Notebook: antibody Fv edits against an acylphosphatase

Target, acylphosphatase from Halanaerobiales (possibly one domain of it): MESKVRKHLYISGHVQGVGFRWYTNQQANNLGITGWVKNLNDGRVEAVLVGDKLKVNKMIDLIKQGSPLSEVEDLEIIDEEFQDEFSKFKVKY
Starting antibody Fv, heavy and light chains: VH: QVQLQESGPGLVKPSETLSLTCTVSGGSIDSDFYIWTWIRQSPGKGLEWIGHIYDGRITIYNPSLKSRLTISIDTSKTQFSLKLSSVTAADTAIYYCVRGDENGEDEIWGQGTMVTVSS VL: DIQMTQSPSSLSASVGDRVTITCQASQDIGKYLNWYQQKPGKAPKLLIYDASKLQTGVPSRFSGSGSGTDFTFTISSLQPEDIATYFCQHLNIVYTAFGGGTKVEIK

Here is the predicted structure of the unmutated complex.
């Protein structure tokens, strides 16, 4: 039985201007996760992760580590209903 | 549409500073999602990454060149530049400027400019 | 630092042959590996990104595969216009490295 999930993340800390979107995009594509990541005007990063539950959990751990120049201070995770609406993972603007 | 053009002297004397400019036409240079890169290729050798600048201000340099290298952006002139000090014959190469994006899908190269280091 | 070891350094094949080029990374780079084609006197041209994704306008005879440390680039049926040097590249935010190149010629 394959378990697919959709998780919506809000990431706080020193996460803009440090390559965080590029890092997130690279890690998501390596794991076969679809969705997107974007910078918010309030200084946070927002992401939607869609894929296999175990791979999404690994992706969340990678997001907590962050890019080398980043400092993740808080992470809000919202479970959402799975929808197969993305073909790949992209940086969104 | 968007085009990149390298410019600078084709001949530089040993111990001097190599200075190149990449002029961007048909688009802006102040976007925060493009990655602006210098790459060189020695005659008969492969490609070597020099460094890049992203998010308008963050520079990452090849460690082998870092002590001699400055990359900068001038948004008012729609240009980014390379300065490499204390050059030797080993710095003789074709120099390329490149625009990439964070998604890896859009990549634009300049035509390249030959720089020879010789007395 | 990440080193990219590309093999072979050169090869000769006939039109219609299957051509295979390999690239090995010194550490796990996931799928973040590109393949380029460079013809004499021209800038390199991106053919494949993220190990296996074909750039727009690239003929389907070109393909890539692999993940981690071992990557393969394939031309399924070599054409005369495929004479070029091919490079692999790993690009991430802090490291960029190119393979040494593979010169492909027609017998």
């Amino acid at each position: 039985m394959e378990s697919k999930v959709r998780k919506h993340l809000y990431i706080s800390g020193h996460v803009q201007g440090v390559g965080f979107r590029w890092y997130t995009n690279q890690q998501a594509n390596n794991l076969g996760i679809t969705g997107w990541v974007k910078n918010l005007n309030d200084g946070r990063v927002e992401a939607v992760l869609v894929g296999d539950k175990l791979k999404v959990n690994k992706m969340i751990d990678l997001i907590k580590q962050g890019s080398p120049l980043s400092e993740v201070e808080d992470l809000e995770i919202i479970d959402e209903e799975f929808q197969d609406e993305f073909s790949k993972f992209k940086v969104k603007y | 549409q968007v085009q990149l053009q390298e410019s600078g002297p084709g001949l530089v004397k040993p111990s001097e500073t190599l200075s190149l400019t990449c002029t961007v036409s048909g688009g802006s240079i102040d976007s925060d999602f493009y990655i602006w890169t210098w790459i060189r290729q020695s005659p008969g050798k492969g490609l070597e990454w020099i460094g890049h600048i992203y998010d308008g201000r963050i520079t990452i340099y090849n460690p082998s060149l870092k002590s001699r290298l400055t990359i900068s952006i001038d948004t008012s002139k729609t240009q980014f530049s390379l300065k490499l000090s204390s050059v030797t014959a080993a710095d003789t190469a074709i120099y390329y400027c490149v625009r990439g994006d964070e998604n890896g899908e859009d990549e634009i190269w300049g035509q390249g400019t030959m720089v020879t280091v010789s007395s | 630092d990440i080193q990219m070891t590309q093999s072979p350094s050169s090869l000769s094949a006939s039109v219609g042959d299957r051509v295979t080029i390999t690239c090995q990374a010194s550490q796990d780079i996931g799928k973040y590996l590109n393949w380029y084609q460079q013809k004499p006197g021209k800038a390199p041209k991106l053919l494949i990104y993220d190990a296996s994704k074909l750039q727009t306008g690239v003929p389907s005879r070109f393909s890539g595969s692999g993940s981690g440390t071992d990557f393969t680039f394939t031309i399924s049926s070599l054409q005369p216009e495929d004479i070029a040097t091919y490079f692999c590249q790993h690009l991430n935010i802090v490291y960029t490295a190119f393979g040494g190149g593979t010169k492909v010629e027609i017998k």

Acylphosphatase is a small enzyme that hydrolyses acyl phosphates. No laboratory measurements enter these notes; structures and binding effects alike are computational predictions. Residues are numbered sequentially along each chain.

The site on the target has three parts: a glycine-rich loop (Gly17, Val18, Gly19), the helix that follows it (notably Arg21, Trp22, Gln26 and Asn30), and an edge formed by Lys88, Lys90, Val91 and Tyr93. In the starting design, heavy Asp32 and Glu102 form salt bridges with Arg21, and heavy Glu105 does so with Lys88 and Lys90. Heavy Asp55 and Ile58 sit at the glycine loop, while light Leu91 and Ile93 rest on Trp22. The starting design is the first incumbent.

The first candidate is heavy F33D + light L91F. Heavy Phe33, in CDR-H1, lies against the target's Tyr93; light Leu91, in CDR-L3, lies against Trp22. The candidate is far inferior by the score, and the incumbent stays. Neither new residue gets a reliable modelled position, so the contacts offer no explanation and the two edits cannot be separated.

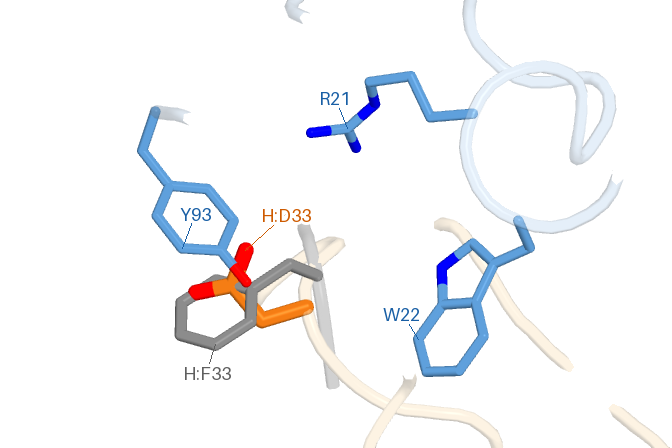
Close-up of heavy F33D near the target's Arg21, Trp22 and Tyr93, with the old side chain gray, the new one orange and the target's residues blue. Here and below, any dashes link polar atoms that lie close in one sampled model; the text counts only contacts that most of the models share.

Next comes heavy I58G + light I93V. Heavy Ile58, in CDR-H2, touches Gly17 and Val18; light Ile93, in CDR-L3, touches Trp22. By the score this candidate is level with the incumbent, which stays. Gly58 makes a backbone-to-backbone H-bond with Gly17, and Val93 reaches Gly19, Trp22 and Tyr23. Heavy Tyr54 and Ile60 also gain contacts, with Val18 and Leu69, which may offset the lost bulk.

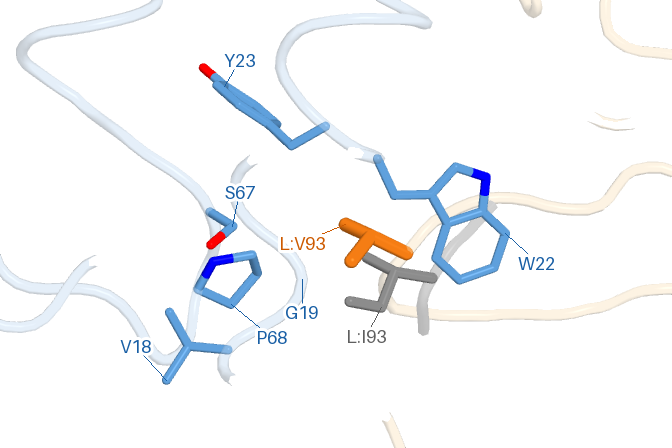
Close-up of light I93V near the target's Val18, Gly19, Trp22, Tyr23, Ser67 and Pro68.

The candidate heavy F33P + light Y49G + light V94I changes the Phe33 that covers Tyr93, a framework tyrosine with no lasting target contact, and a CDR-L3 valine that only grazes Pro68. It is predicted to bind about as well as the incumbent, which is kept. Pro33 meets Arg21 and Tyr93, but neighboring heavy Asp32 loses its salt bridge with Arg21; gain and loss may cancel.

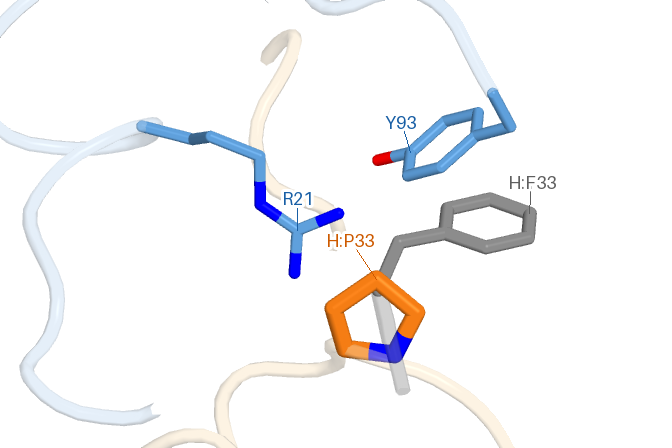
Close-up of heavy F33P near the target's Arg21 and Tyr93.

In heavy D55E + E102F, the old Asp55 (CDR-H2) touches Gly17. The old Glu102 (CDR-H3) touches Arg21, Trp22 and Val91, with a salt bridge to Arg21, an H-bond to Tyr93 and a backbone H-bond to Asn25. The candidate is neither superior nor inferior by the score, and the incumbent remains. Phe102 keeps the three neighbors and the backbone H-bond but loses the salt bridge and the Tyr93 bond. Glu55 forms its own salt bridge with Arg21, which may make up the difference.

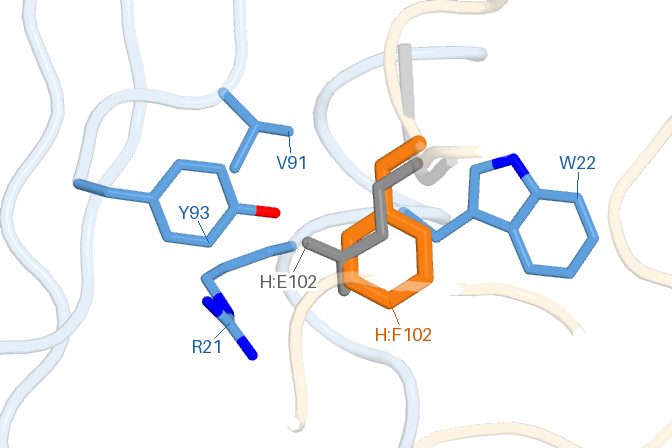
Close-up of heavy E102F near the target's Arg21, Trp22, Val91 and Tyr93.

Heavy I58D + light Y49E replaces the isoleucine at Gly17 and Val18 and the framework tyrosine that has no lasting contact. This candidate is predicted to bind far worse, so the incumbent stays. Neither new side chain is placed reliably. Since glycine at 58 came out level, an unpaired charge beside Val18 is a likelier problem than lost bulk, though Glu49 may share the blame.

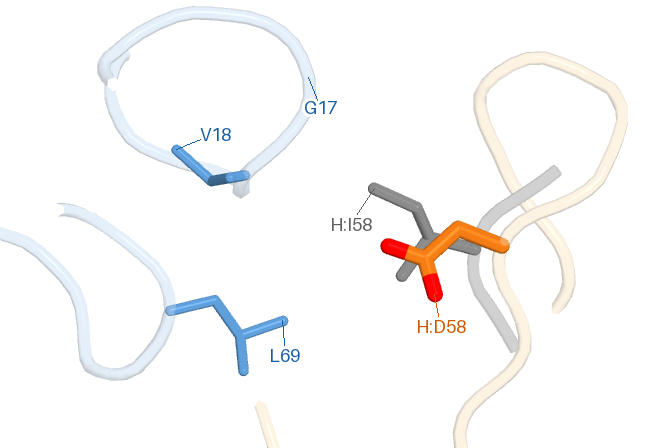
Close-up of heavy I58D near the target's Gly17, Val18 and Leu69, with the variant laid onto the earlier design's pose.

Heavy I58V + E102L edits the same isoleucine, at Gly17 and Val18, and the Glu102 that pairs with Arg21 and touches Trp22 and Val91. The candidate is predicted to bind better and becomes the incumbent, carrying both edits forward. Val58 now touches Val18 and Leu69. Leu102 keeps Arg21, Trp22, Val91 and the backbone H-bond to Asn25, without the salt bridge. A greasy side chain plausibly suits Trp22 and Val91, but the edits are not tested apart.

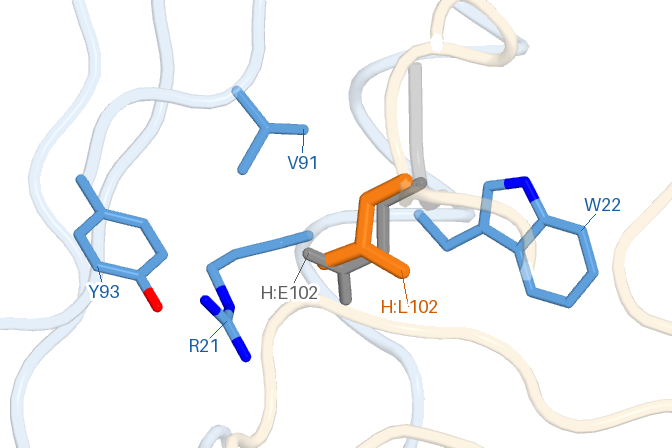
Close-up of heavy E102L near the target's Arg21, Trp22, Val91 and Tyr93.

The candidate heavy E105R + light Y49H + light L91P takes on Glu105 (CDR-H3), with its salt bridges to Lys88 and Lys90, the contact-free Tyr49, and Leu91, which covers Trp22 and makes a backbone H-bond to Gln26. It is far inferior by the score; the incumbent holds. Arg105 lies against Lys88, positive beside positive, and repulsion is a likely cost. Pro91 merely brushes Gln26, which may add to it.

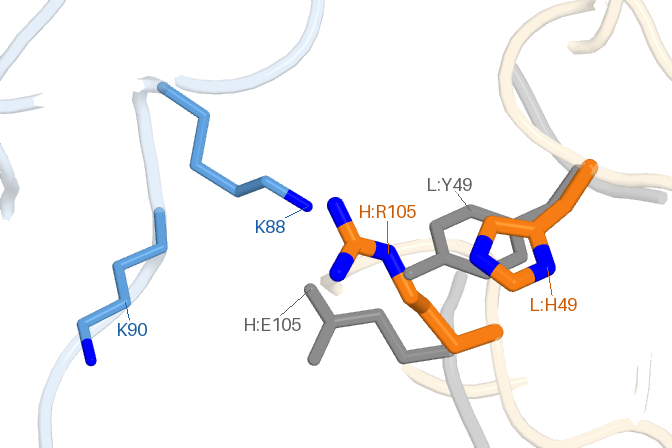
Close-up of heavy E105R and light Y49H near the target's Lys88 and Lys90.

In heavy D55S + E105N, the old Asp55 touches Gly17 and Gly19, its side chain H-bonds to the backbone of Val18 and Gly19, and it forms a salt bridge with Arg21. Glu105 again holds Lys88 and Lys90. The pair is predicted to diminish binding, and the incumbent stays. Ser55 retains only Gly17, and Asn105 has no lasting contact. The loss of two negative charges facing basic residues is the probable reason.

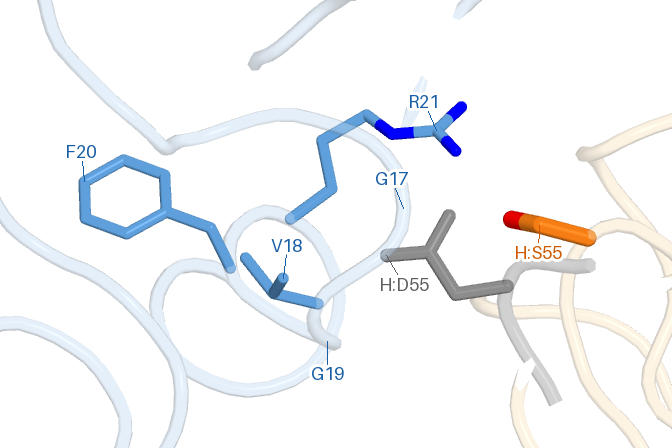
Close-up of heavy D55S near the target's Gly17, Val18, Gly19, Phe20 and Arg21.

Heavy D55S + light N92F removes the same Asp55 contacts and changes a CDR-L3 asparagine that skims Trp22 and Gln26. The score puts it level with the incumbent, which stays. Ser55 has only slight contact with the glycine loop, while Phe92 settles on Asn29 and Asn30. Light Asp50 gains a salt bridge with Lys88, but light Leu91 and Ile93 lose Trp22. These shifts may balance, so D55S on its own remains unjudged.

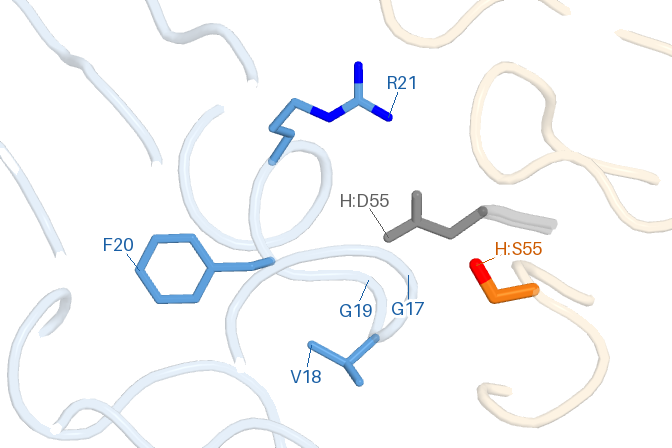
Close-up of heavy D55S, here paired with light N92F, near the target's Gly17, Val18, Gly19, Phe20 and Arg21.

The next candidate is heavy F33W + light I93K. Phe33 touches Val91 and Tyr93; Ile93 touches Trp22, Ser67 and Pro68. The candidate is predicted to bind worse, leaving the incumbent in place. Trp33 keeps its neighbors, adds Lys92 and H-bonds to Tyr93. Lys93 has only a backbone H-bond to Gln26, and light Leu91 also leaves Trp22. The thinner cover over Trp22 may explain the loss.

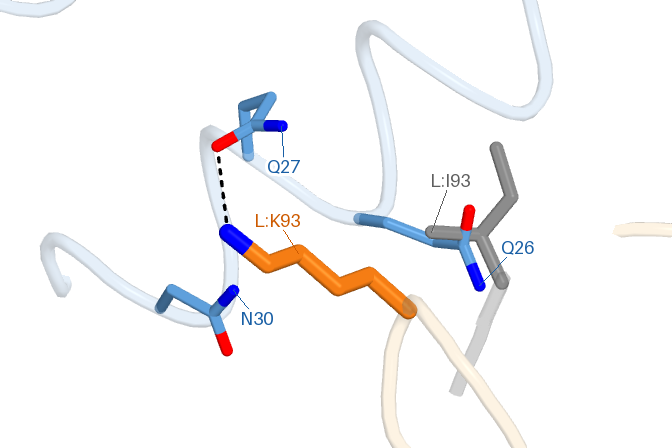
Close-up of light I93K near the target's Gln26, Gln27 and Asn30, with the old binder laid onto the new pose.

Heavy G56R + light Y32F + light I93N starts from a CDR-H2 glycine with no lasting contact, a CDR-L1 tyrosine against Gln26, and the isoleucine at Trp22, Ser67 and Pro68. It is superior by the score, and all three edits pass into the new incumbent. Arg56 still has no lasting contact. Phe32 touches Gln26 and Asn30; Asn93 touches Trp22 and Tyr23, with a backbone H-bond to Gln26. A small, neutral polar side chain may suit this mixed surface, but no edit is isolated.

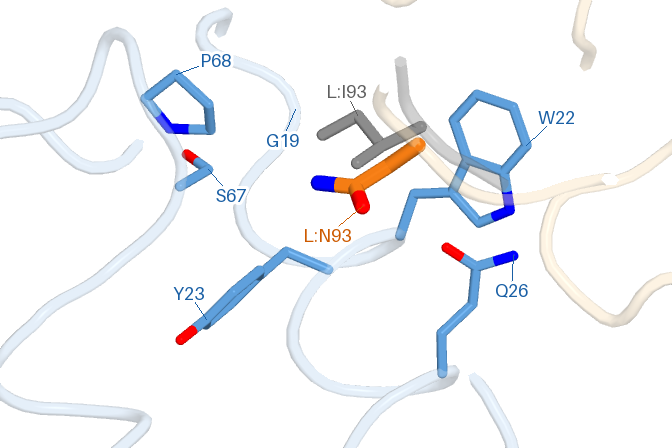
Close-up of light I93N near the target's Gly19, Trp22, Tyr23, Gln26, Ser67 and Pro68.

With heavy L102V + E105W, the old Leu102 touches Trp22 and Val91 and makes a backbone H-bond to Asn25, while Glu105 bridges Lys88 and Lys90. The candidate is predicted to bind far worse, and the incumbent is retained. Val102 keeps every one of those contacts. Trp105 still covers both lysines but cannot pair with their charge, the likelier cause.

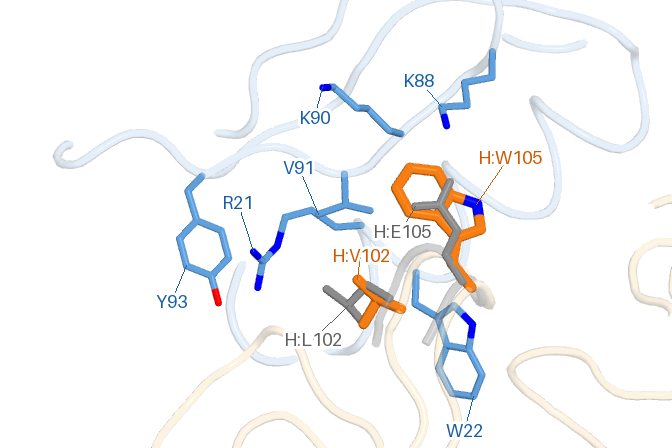
Close-up of heavy L102V and E105W near the target's Arg21, Trp22, Lys88, Lys90, Val91 and Tyr93.

Heavy F33E + Y54F alters the phenylalanine on Tyr93 and a CDR-H2 tyrosine touching Gly19 and Trp22. The edits are predicted to boost binding, and both enter the new incumbent. Glu33 stays against Tyr93 and adds a backbone H-bond to it; Phe54 keeps Trp22 but leaves Gly19. Light Val94 gains Trp22 as heavy Ile35 and His52 lose it. Negative charge may suit this basic surface, but F33D fell far behind in other company, so charge alone is not enough.

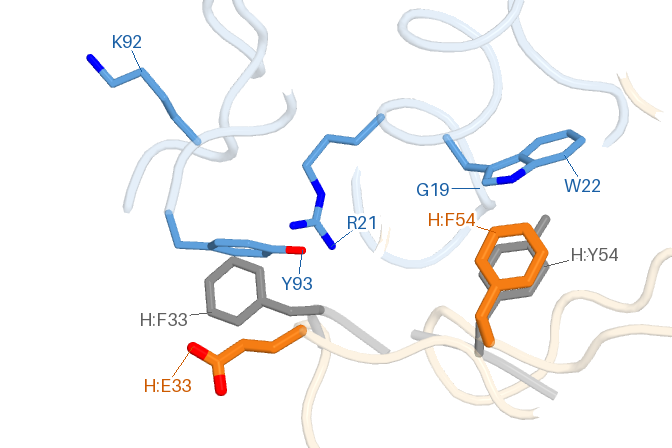
Close-up of heavy Y54F and F33E near the target's Gly19, Arg21, Trp22, Lys92 and Tyr93.

Heavy L102F + N103F comes next. Leu102 now touches Val91 and Tyr93; Asn103, also in CDR-H3, touches Lys90 and Val91, and its side chain H-bonds to the backbone of Val91. By the score the candidate is far inferior, and the incumbent stands. Neither phenylalanine is placed reliably. Two adjacent large rings may be too bulky here, and Phe103 cannot replace asparagine's side-chain H-bond.

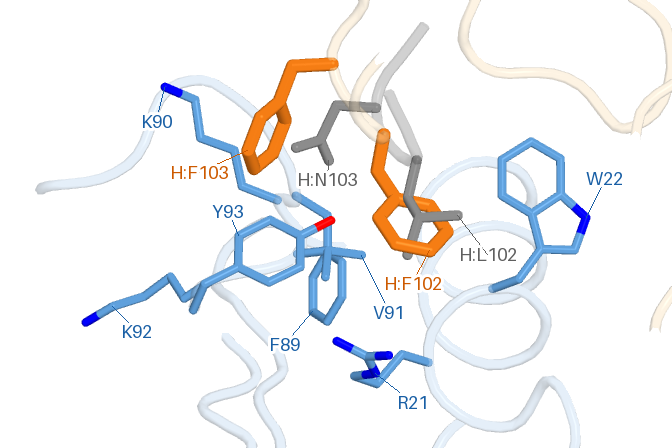
Close-up of heavy L102F and N103F near the target's Arg21, Trp22, Phe89, Lys90, Val91, Lys92 and Tyr93.

The candidate heavy D32N + N103S + light D50P affects three polar contacts: Asp32's salt bridge with Arg21, Asn103's hold on Lys90 and Val91, and the salt bridge from light Asp50 (CDR-L2) to Lys88. It is predicted to bind much worse, so the incumbent stays. Asn32 keeps only its backbone H-bond to Arg21, Ser103 keeps the H-bond to Val91's backbone, and Pro50 touches nothing lasting. Losing two negative charges against a basic surface is the plainest explanation.

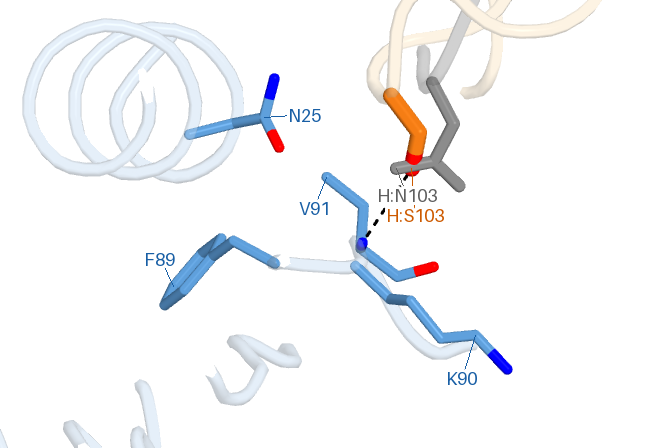
Close-up of heavy N103S near the target's Asn25, Phe89, Lys90 and Val91.

In heavy I35V + V58I + light N93I, the old Ile35 (CDR-H1) skims Trp22, Val58 touches Val18 and Gly19, and Asn93 makes its backbone H-bond to Gln26. The candidate is inferior by the score, and the incumbent is unchanged. Val35 and Ile93 both reach Trp22, and Ile58 touches Val18 and Leu69. With more greasy contact yet a poorer result, the contacts do not explain the drop.

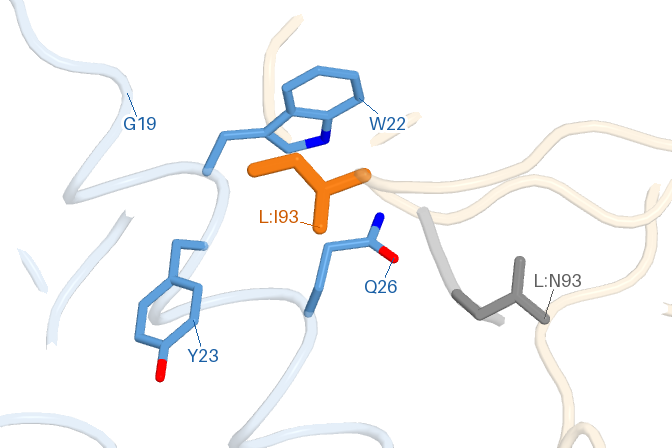
Close-up of light N93I near the target's Gly19, Trp22, Tyr23 and Gln26, with the old binder laid onto the new pose.

Heavy D32L + L102S exchanges the aspartate paired with Arg21 and the leucine on Val91 and Tyr93. This is predicted to diminish binding severely; the incumbent stays. Neither new residue has a dependable position. Leucine cannot pair with Arg21, and serine offers little greasy surface, so either edit could be responsible.

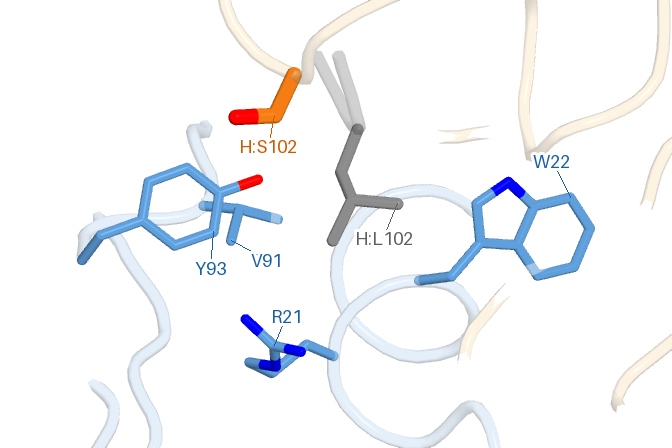
Close-up of heavy L102S near the target's Arg21, Trp22, Val91 and Tyr93, with the variant laid onto the earlier design's pose.

Heavy L102E + E105D changes the same leucine, on Val91 and Tyr93, and the glutamate that bridges Lys88 and Lys90. The candidate is far inferior by the score, and the incumbent is kept. Glu102 touches Val91, H-bonds to Tyr93 and makes a backbone H-bond to Asn25. Asp105, one carbon shorter, holds only Lys88, and light Asp50 loses its own salt bridge there. Weaker charge pairing with the lysines is a reasonable suspect.

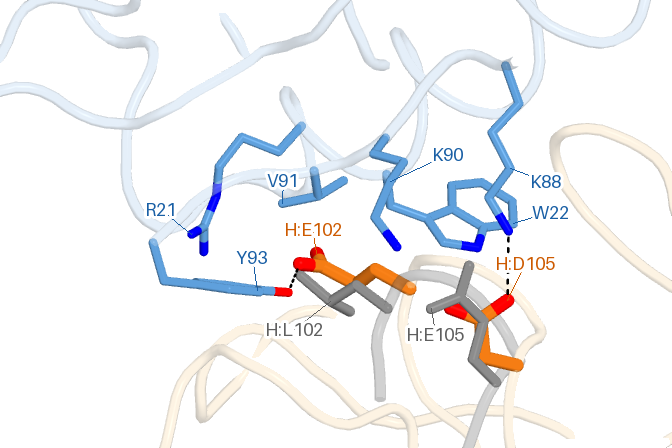
Close-up of heavy L102E and E105D near the target's Arg21, Trp22, Lys88, Lys90, Val91 and Tyr93.

The incumbent at the close is the overall best, carrying heavy F33E + Y54F + G56R + I58V + E102L and light Y32F + I93N. It is predicted to bind far better than the starting design, through an interface modelled with moderate confidence.

Final design, heavy and light chains: VH: QVQLQESGPGLVKPSETLSLTCTVSGGSIDSDEYIWTWIRQSPGKGLEWIGHIFDRRVTIYNPSLKSRLTISIDTSKTQFSLKLSSVTAADTAIYYCVRGDLNGEDEIWGQGTMVTVSS VL: DIQMTQSPSSLSASVGDRVTITCQASQDIGKFLNWYQQKPGKAPKLLIYDASKLQTGVPSRFSGSGSGTDFTFTISSLQPEDIATYFCQHLNNVYTAFGGGTKVEIK

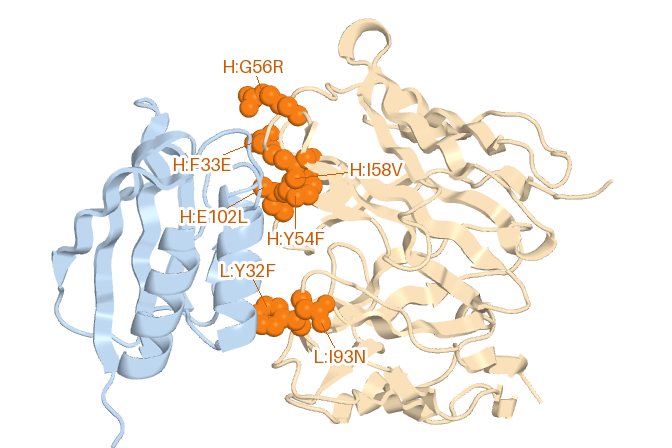
The whole final complex, target pale blue and binder pale orange, with the side chains that differ from the start as orange spheres.

What this target wants, as far as the predictions go, is negative charge against its basic residues and modest greasy contact between them. They favor keeping heavy Glu105 on Lys88 and Lys90: arginine, asparagine, tryptophan and aspartate all accompany losses, though always beside another edit. Heavy Asp32, paired with Arg21, also looks worth keeping, as does light Asp50 on Lys88, on thinner evidence. Heavy Asp55 seems more forgiving, since glutamate, and serine in one pairing, came out level.

At heavy 102, near Val91 and Tyr93, leucine is favored; valine, phenylalanine, serine and glutamate each sat in a far weaker candidate once leucine was in place, but never alone. Heavy Asn103 is best left as it is. At heavy 58, by the glycine loop, a small greasy side chain such as valine fits, and aspartate is one to avoid. Around Trp22, heavy Phe54 and light Asn93 belong to the best design, while lysine or isoleucine at light 93 came with losses. Heavy 33, beside Tyr93, is the least settled: glutamate came with a gain, aspartate with a large loss, and no single edit there was tested by itself.